# Fitting a nanobody to a site of helices and loops

This site mixes exposed hydrophobic side chains with charged groups and open loop backbone. A binder must cover the oily patches without leaving their polar neighbors short of hydrogen bonds. The target is a molybdopterin dinucleotide-binding domain-containing protein from Archaeoglobales, possibly just one domain of it.

Target sequence: MKFGKFIKRVTIEVIVARNSHQGEAAENKFSDEFLQNSAVLYLHPDYAKEMGFKEGDVVELESDEKTIRVKVAYSDTAPEKGGLMPNSIFSNYFVEGNMKKFEAAISPSTGDVTKVEEILLSDTK

Starting nanobody: QVQLQESGGGLVQAGGSLRLSCAASGSISNIYFMGWYRQAPGKEREFVATINVDGSTNYADSVKGRFTISRDNAKNTVYLQMNSLKPEDTAVYYCAVVLFLDRDNYRVKVYWGQGTQVTVSS

Co-folded model of the target and the binder:
């Protein structure tokens, strides 16, 4: 028997962190792996549980008709009722200038995490 | 201002080869990476291959093992060697050059070439 599936869509405030302390050399912060690993949304574990998201889930973030898919990770330093993203090509897709936060709708996704190369196509607009 | 000069497209039979090239010039001292994207009729533009400033390469799954990207750093020129071509490789191939605008905030600018047609007949 198949049950209908709810599409949970919650609007949250996402804070864009300054570059996290990775211990990597500066040249490594532009490596393909480092950049792709920045496609991540950090949620406080309690808030993620409240929203029904688990670590490793892929979620869709939408703001102002822009959409990406990122992986959920838990962080005790994430906001109690919001999200945290590293400063990256992914978070800067949503923010202008030196803005450090934005509102986004978050929902479950069955798709793959958005690739750096996909974001670059969106920047042609 | 950045100028891109593409060449190497054309008509080829399936199983054949083509070599694309794209030379970047102008205000290009801050290149992050160069690459190739393609767009078939009625489809969205898709990633094909990129080469980073450190020489690392990335390929779309559909072209791995058949296509090879390389660059000549002195000429700021990128090449795409396309072997074992298939009809589904038929597309307009666009050169892309990505420059840093703000390295600390990961802001970039993408410049596109005019595109070169690749047609693979069965």
């Amino acid at each position: 028997m198949k049950f209908g599936k709810f599409i949970k869509r919650v609007t949250i405030e996402v804070i864009v962190a300054r570059n996290s302390h990775q211990g990597e050399a500066a040249e490594n912060k532009f490596s393909d792996e480092f950049l792709q690993n920045s496609a991540v949304l950090y949620l406080h574990p309690d808030y993620a549980k409240e929203m029904g998201f688990k670590e490793g889930d892929v979620v869709e973030l939408e703001s102002d008709e822009k959409t990406i898919r990122v992986k959920v990770a838990y962080s005790d330093t994430a906001p109690e009722k919001g999200g945290l993203m590293p400063n990256s090509i992914f978070s800067n897709y949503f923010v202008e200038g030196n803005m450090k936060k934005f509102e986004a709708a978050i929902s479950p996704s069955t798709g793959d995490v958005t690739k750096v190369e996909e974001i670059l196509l969106s920047d042609t607009k | 201002q950045v100028q891109l000069q593409e060449s190497g497209g054309g008509l080829v039979q399936a199983g054949g080869s083509l070599r694309l090239s794209c030379a970047a010039s102008g205000s290009i001292s801050n290149i992050y990476f160069m690459g190739w994207y393609r767009q078939a009729p009625g489809k969205e533009r898709e990633f094909v291959a990129t080469i980073n400033v450190d020489g690392s390469t990335n390929y779309a799954d559909s072209v791995k093992g058949r296509f090879t990207i390389s660059r000549d750093n002195a000429k700021n020129t990128v090449y795409l060697q396309m072997n074992s071509l298939k009809p589904e490789d038929t597309a307009v191939y666009y050169c892309a050059v990505v420059l840093f605008l703000d390295r600390d905030n990961y802001r970039v600018k993408v410049y596109w070439g005019q595109g070169t047609q690749v047609t693979v007949s069965s």

No binder here has been made or tested; all structures and outcomes are computed. Numbering is sequential along each chain, and residues belong to the nanobody unless labelled as the target's. Each trial modifies the reference, the best design so far.

## Trial 1: Y106->I

In the CDR3 loop, Y106 hydrogen-bonds to the backbone of target K29 and rests against target K29, F30, L35, N87, S88 and I89. Taken on its own, Y106->I appears to disfavor binding. No reliable complex emerges, perhaps because a short, branched side chain cannot span the ring's pocket.

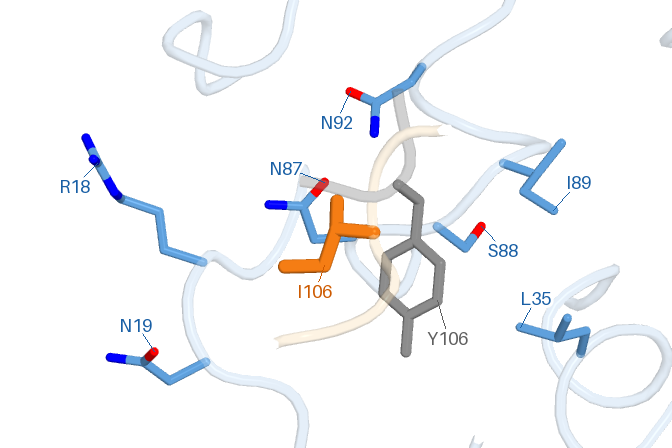
Y106->I near target L35, N87 and I89, with the old side chain gray, the new one orange and target residues blue. Only one of the repeated predictions is pictured each time, with dashes for its possible hydrogen bonds; the discussion ignores those that don't recur across predictions.

## Trial 2: S56->T + F100->H + N105->D

S56 grazes target D32, F100 lies against target F30, and the N105 backbone hydrogen-bonds to target N92. This variant's predicted grip is looser than before. Its placement is uncertain, though making a hydrophobic contact residue polar could contribute.

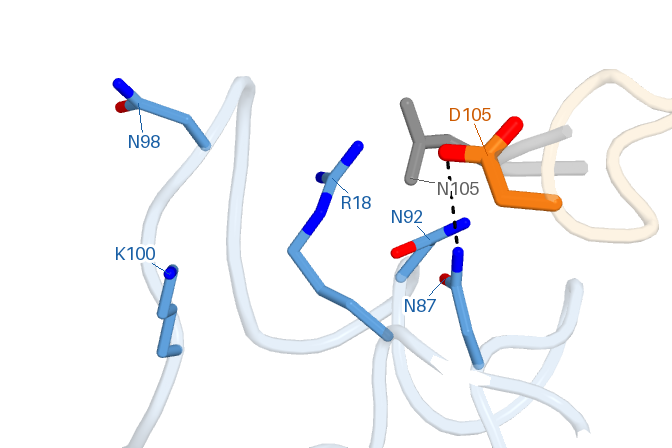
N105->D near target N87, N92 and K100.

## Trial 3: F33->M + V98->L + L99->E

F33 and V98 both meet target L120, while L99 has no lasting contact. When these edits are applied, predicted binding persists about unchanged, so the reference stays. M33 and L98 still cover target L120, and E99 makes no stable contact. This patch seems to accept different hydrophobic shapes.

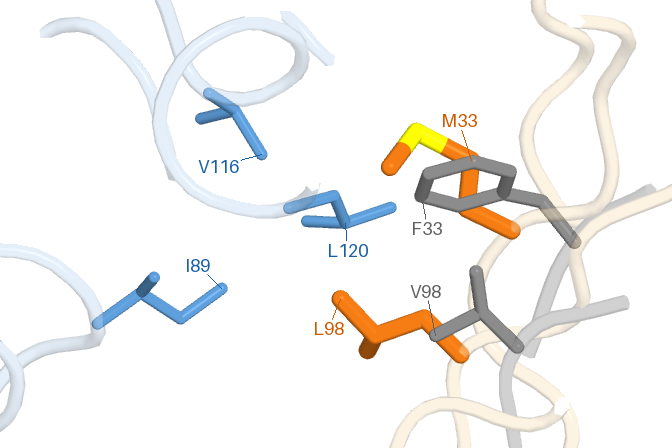
F33->M and V98->L near target V116 and L120.

## Trial 4: S56->V + R103->F + Y106->D

S56 borders target D32, R103 leans on target F30, and Y106 fills its pocket. Together, the edits appear to disfavor binding. The model cannot place the variant reliably. Burying aspartate near target L35 and I89 is one plausible cost.

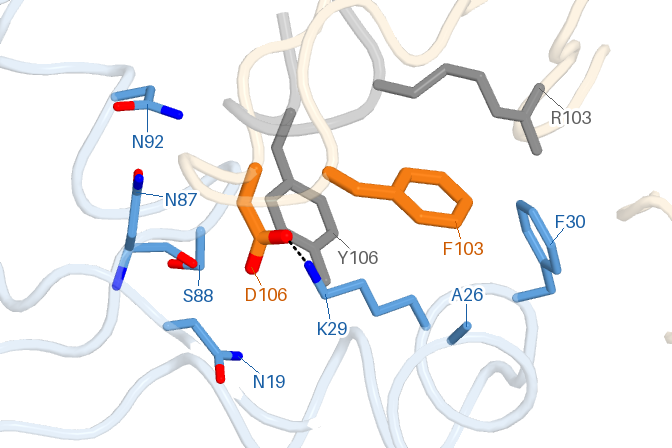
Y106->D and R103->F near target K29, F30 and N87.

## Trial 5: T57->V + Y106->N + R107->K

T57 has no regular partner, Y106 reaches across target L35 and I89, and R107 hydrogen-bonds to the backbone of target G97. The modelled grip is looser than the reference's. No dependable arrangement is found; losing the ring may again matter, though the other edits could share responsibility.

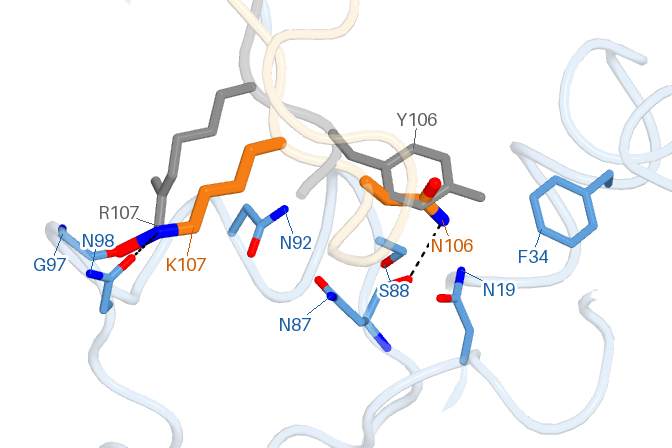
Y106->N and R107->K near target N87, N92 and G97.

## Trial 6: N58->L + V98->T + N105->P

N58 hydrogen-bonds to target D32, V98 touches target L120, and N105 bonds through its backbone to target N92. With these edits, binding is expected to weaken. The binding geometry is unresolved. Leucine cannot replace an amide's hydrogen bond, and proline may distort CDR3.

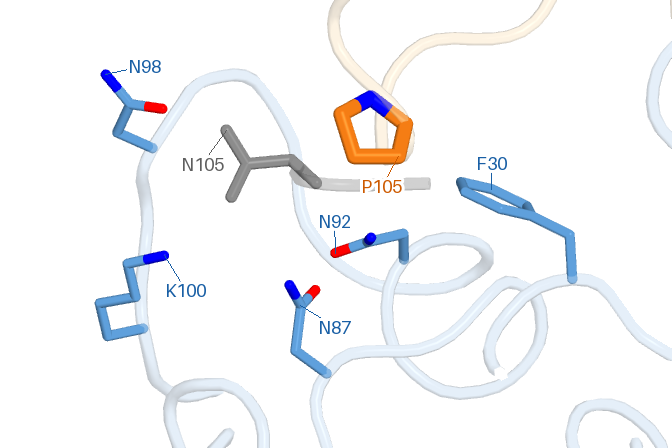
N105->P near target N87 and N92, with the variant laid onto the reference's pose.

## Trial 7: F33->M + D54->N + V108->I

F33 contacts target L120, D54 has no steady partner, and V108 brushes target L120 and D123. As a set, the edits appear to favor binding, and all three enter the reference. I108 now meets target I89, M33 lightly touches target V116 and L120, and N54 remains free. Framework residues Y37 and R45 gain target L120 and T124, respectively. Better hydrophobic coverage may help, as may removing a negative charge near target D32.

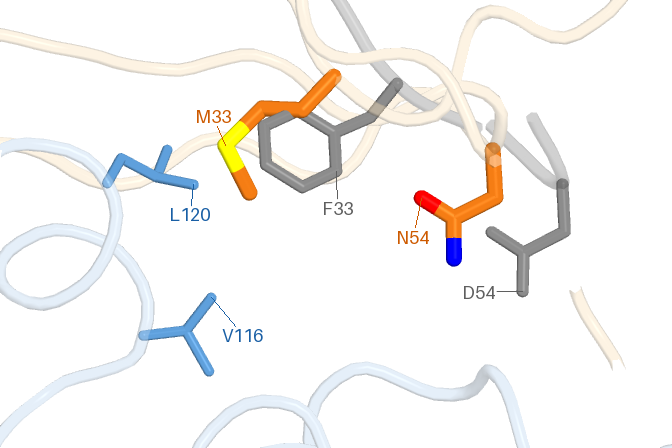
F33->M and D54->N, with target V116 and L120.

## Trial 8: Y106->G

Y106 still bonds to the backbone of target K29 and touches target F30, L35, N87, S88 and I89. The glycine variant's predicted grip is far looser than before. No credible complex forms in the model. Removing the side chain probably empties the pocket and loosens the loop.

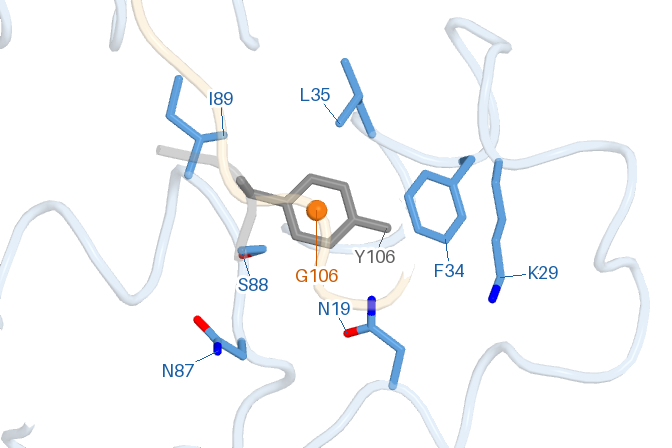
Y106->G near target K29, L35 and I89.

## Trial 9: V98->L

V98 sits against target L120. When V98->L is applied, predicted binding strengthens, and the edit is kept. L98 only skims target V116, I119 and L120, but Y32 and N54 gain hydrogen bonds to target D32, and F100 reaches target I89. Bonds from N58 to target E117 and from the Y106 backbone to target N92 disappear. Leucine may reseat the nanobody, a benefit not evident among the different accompanying edits of trial 3.

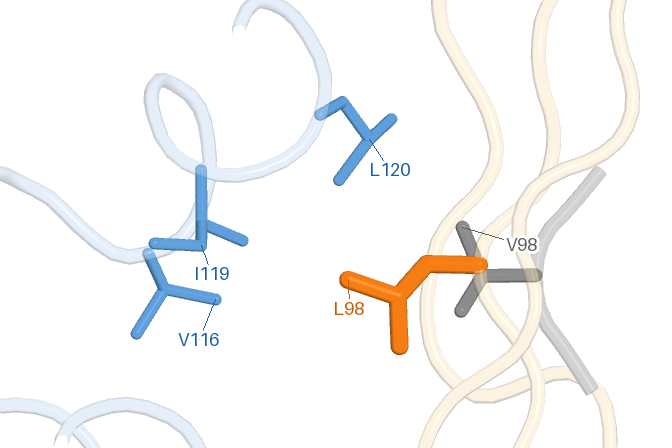
V98->L beside target V116, I119 and L120.

## Trial 10: Y106->F

Y106 combines ring packing with a hydrogen bond to the backbone of target K29. Alone, Y106->F appears to disfavor binding. F106 stays against target L35, N87, S88 and I89 and exchanges target F30 for F34, but the bond is gone. The hydroxyl seems useful in this reference.

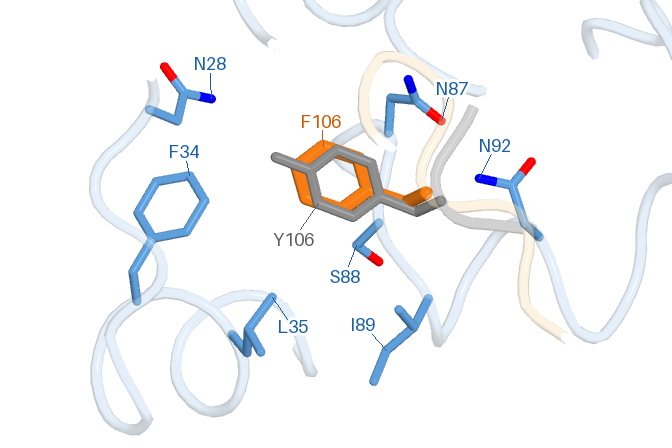
Y106->F among target F34, L35, N87 and I89.

## Trial 11: A96->G + R103->Q + R107->D

A96 grazes target L120, R103 touches target F30, and R107 lies against target G97, bonding to its backbone. The computed grip is much looser than before. G96 and Q103 retain their contacts, and Q103 adds a backbone hydrogen bond to target K29, but D107 only brushes target N92 and G97. Losing arginine's reach and hydrogen-bond donors may outweigh the gains.

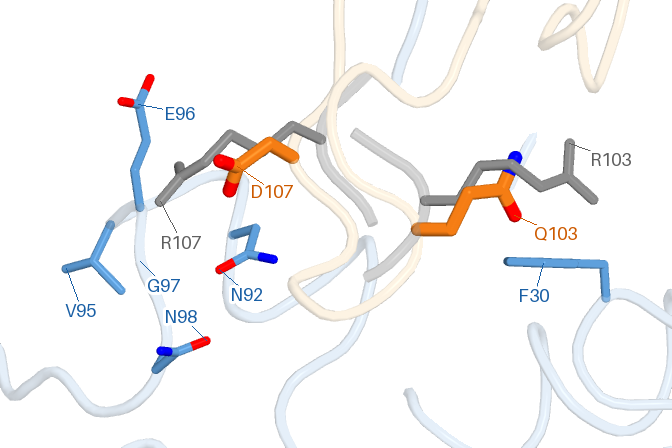
R107->D and R103->Q near target F30, N92 and G97.

## Trial 12: Y32->W + R103->I + N105->Y

Y32 hydrogen-bonds to target D32 and touches target L35. R103 meets target F30, and the N105 backbone bonds to target N92. With these edits, predicted binding weakens sharply. W32 covers target F30, L35 and I89, I103 leaves target F30, and Y105 keeps the backbone bond. Both Y32's and N54's bonds to target D32 vanish, as does Y106's to target K29. Extra bulk apparently fails to compensate.

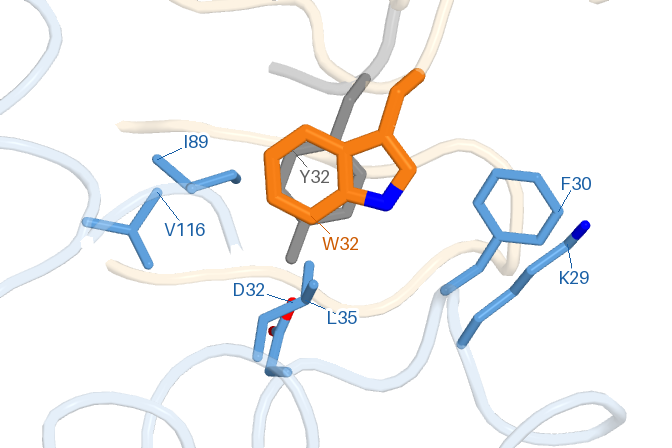
Y32->W near target F30, D32, L35 and I89.

## Trial 13: N54->R + Y106->F + R107->K

N54 hydrogen-bonds to target D32, while Y106 and R107 bond to the backbones of target K29 and G97. Together, the edits appear to disfavor binding strongly. R54 switches to the backbone of target F30, F106 stays in the pocket, and K107 makes only glancing contacts. All three original bonds are lost, which may explain the large decline.

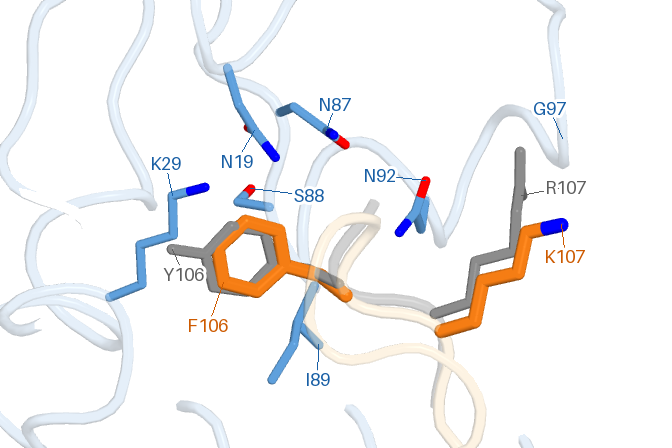
Y106->F and R107->K near target K29, I89 and G97.

## Trial 14: F100->A

F100 lies against target F30 and I89. The alanine variant's predicted grip is far looser than before. It cannot be positioned with confidence, suggesting that a methyl group is too small to bridge these hydrophobic residues.

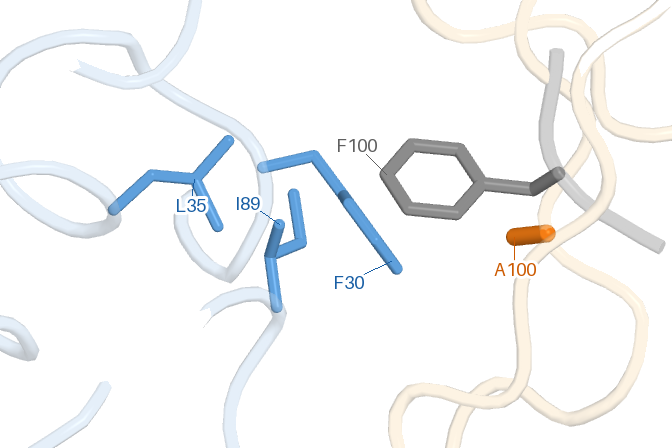
F100->A near target F30, L35 and I89.

## Trial 15: V110->M

V110 rests on target L120. When V110->M is applied, binding is expected to weaken greatly. M110 keeps that contact and adds target D123, so the contacts do not explain the loss. Crowding or greater flexibility is possible.

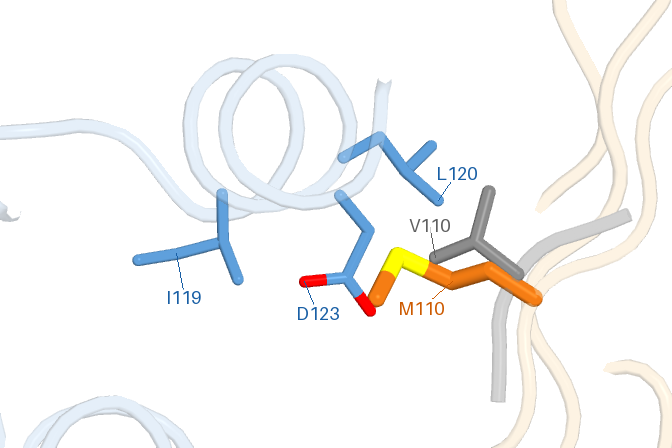
V110->M beside target I119, L120 and D123.

## Trial 16: Y32->P + D104->Y + R107->Y

Y32 engages target D32 and L35, the D104 backbone bonds to target N87, and R107 bonds to the backbone of target G97. In combination, the edits appear to disfavor binding heavily. No trustworthy geometry emerges. Proline lacks tyrosine's hydroxyl, and the added rings may disturb CDR3.

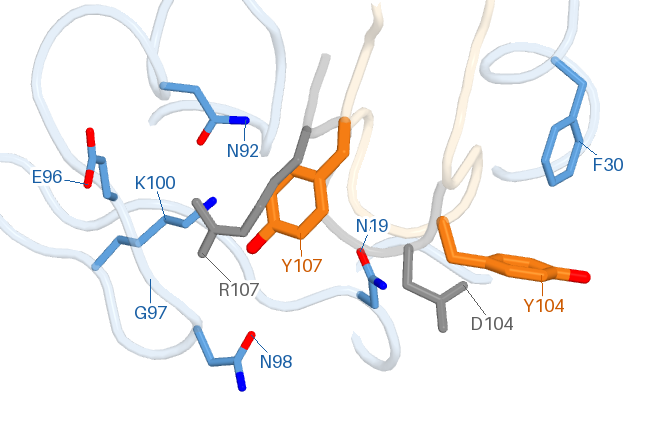
R107->Y and D104->Y near target F30, N92 and G97.

## Trial 17: N52->T + L99->E + Y106->F

N52 hydrogen-bonds to target D32, L99 has no lasting contact, and Y106 occupies its pocket, bonded to the backbone of target K29. The predicted grip is tighter than before, and all three edits are kept. T52 both bonds to and presses against target D32, while E99 remains free. F106 retains the pocket and gains a backbone bond to target N92. D104 trades its bond to target N87 for a salt bridge with target K29. Since Y106->F alone was unfavorable, the gain probably depends on its companions.

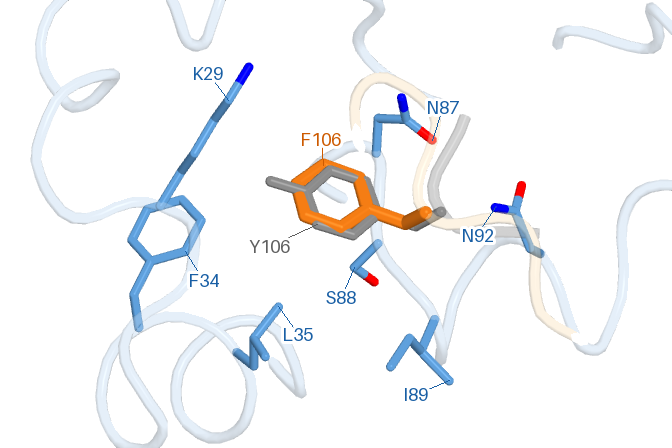
Y106->F among target K29, F34, L35, I89 and N92.

## What the predictions favor

The best design carries F33->M + N52->T + D54->N + V98->L + L99->E + Y106->F + V108->I. It is predicted to bind far better than the starting nanobody, with moderate confidence in the modelled interface.

Final nanobody: QVQLQESGGGLVQAGGSLRLSCAASGSISNIYMMGWYRQAPGKEREFVATITVNGSTNYADSVKGRFTISRDNAKNTVYLQMNSLKPEDTAVYYCAVLEFLDRDNFRIKVYWGQGTQVTVSS

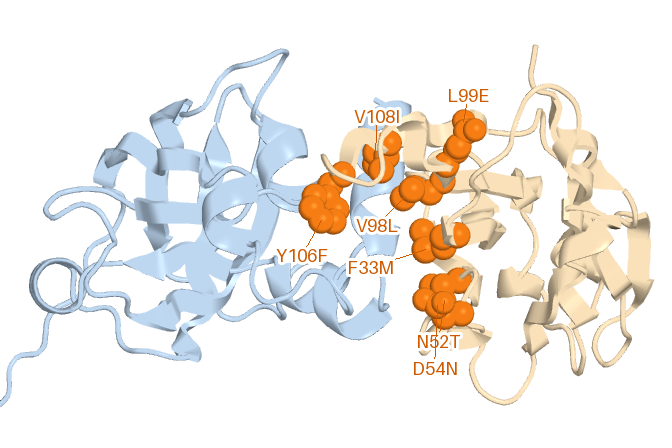
The final complex, with the target pale blue, the nanobody pale orange and the changed side chains as orange spheres.

The predictions favor aromatic rings at 100 and 106, covering the surface around target L35 and I89, with I108 alongside. Tyrosine is preferred at 106 in the direct comparison, although phenylalanine works in the final combination.

The helix bearing target L120 suits hydrophobic partners: M33, leucine at 98 and compact valine at 110, supported by framework Y37 and W112. Target D32 suits neutral hydrogen-bond donors, here Y32, T52, N54 and S56. CDR3 also meets target K29 through the charge of D104 and target N92 through its backbone.

The predictions argue against removing either ring or lengthening V110 to methionine. Replacing Y32, R103 or R107 also looks risky, though each was changed only alongside other edits.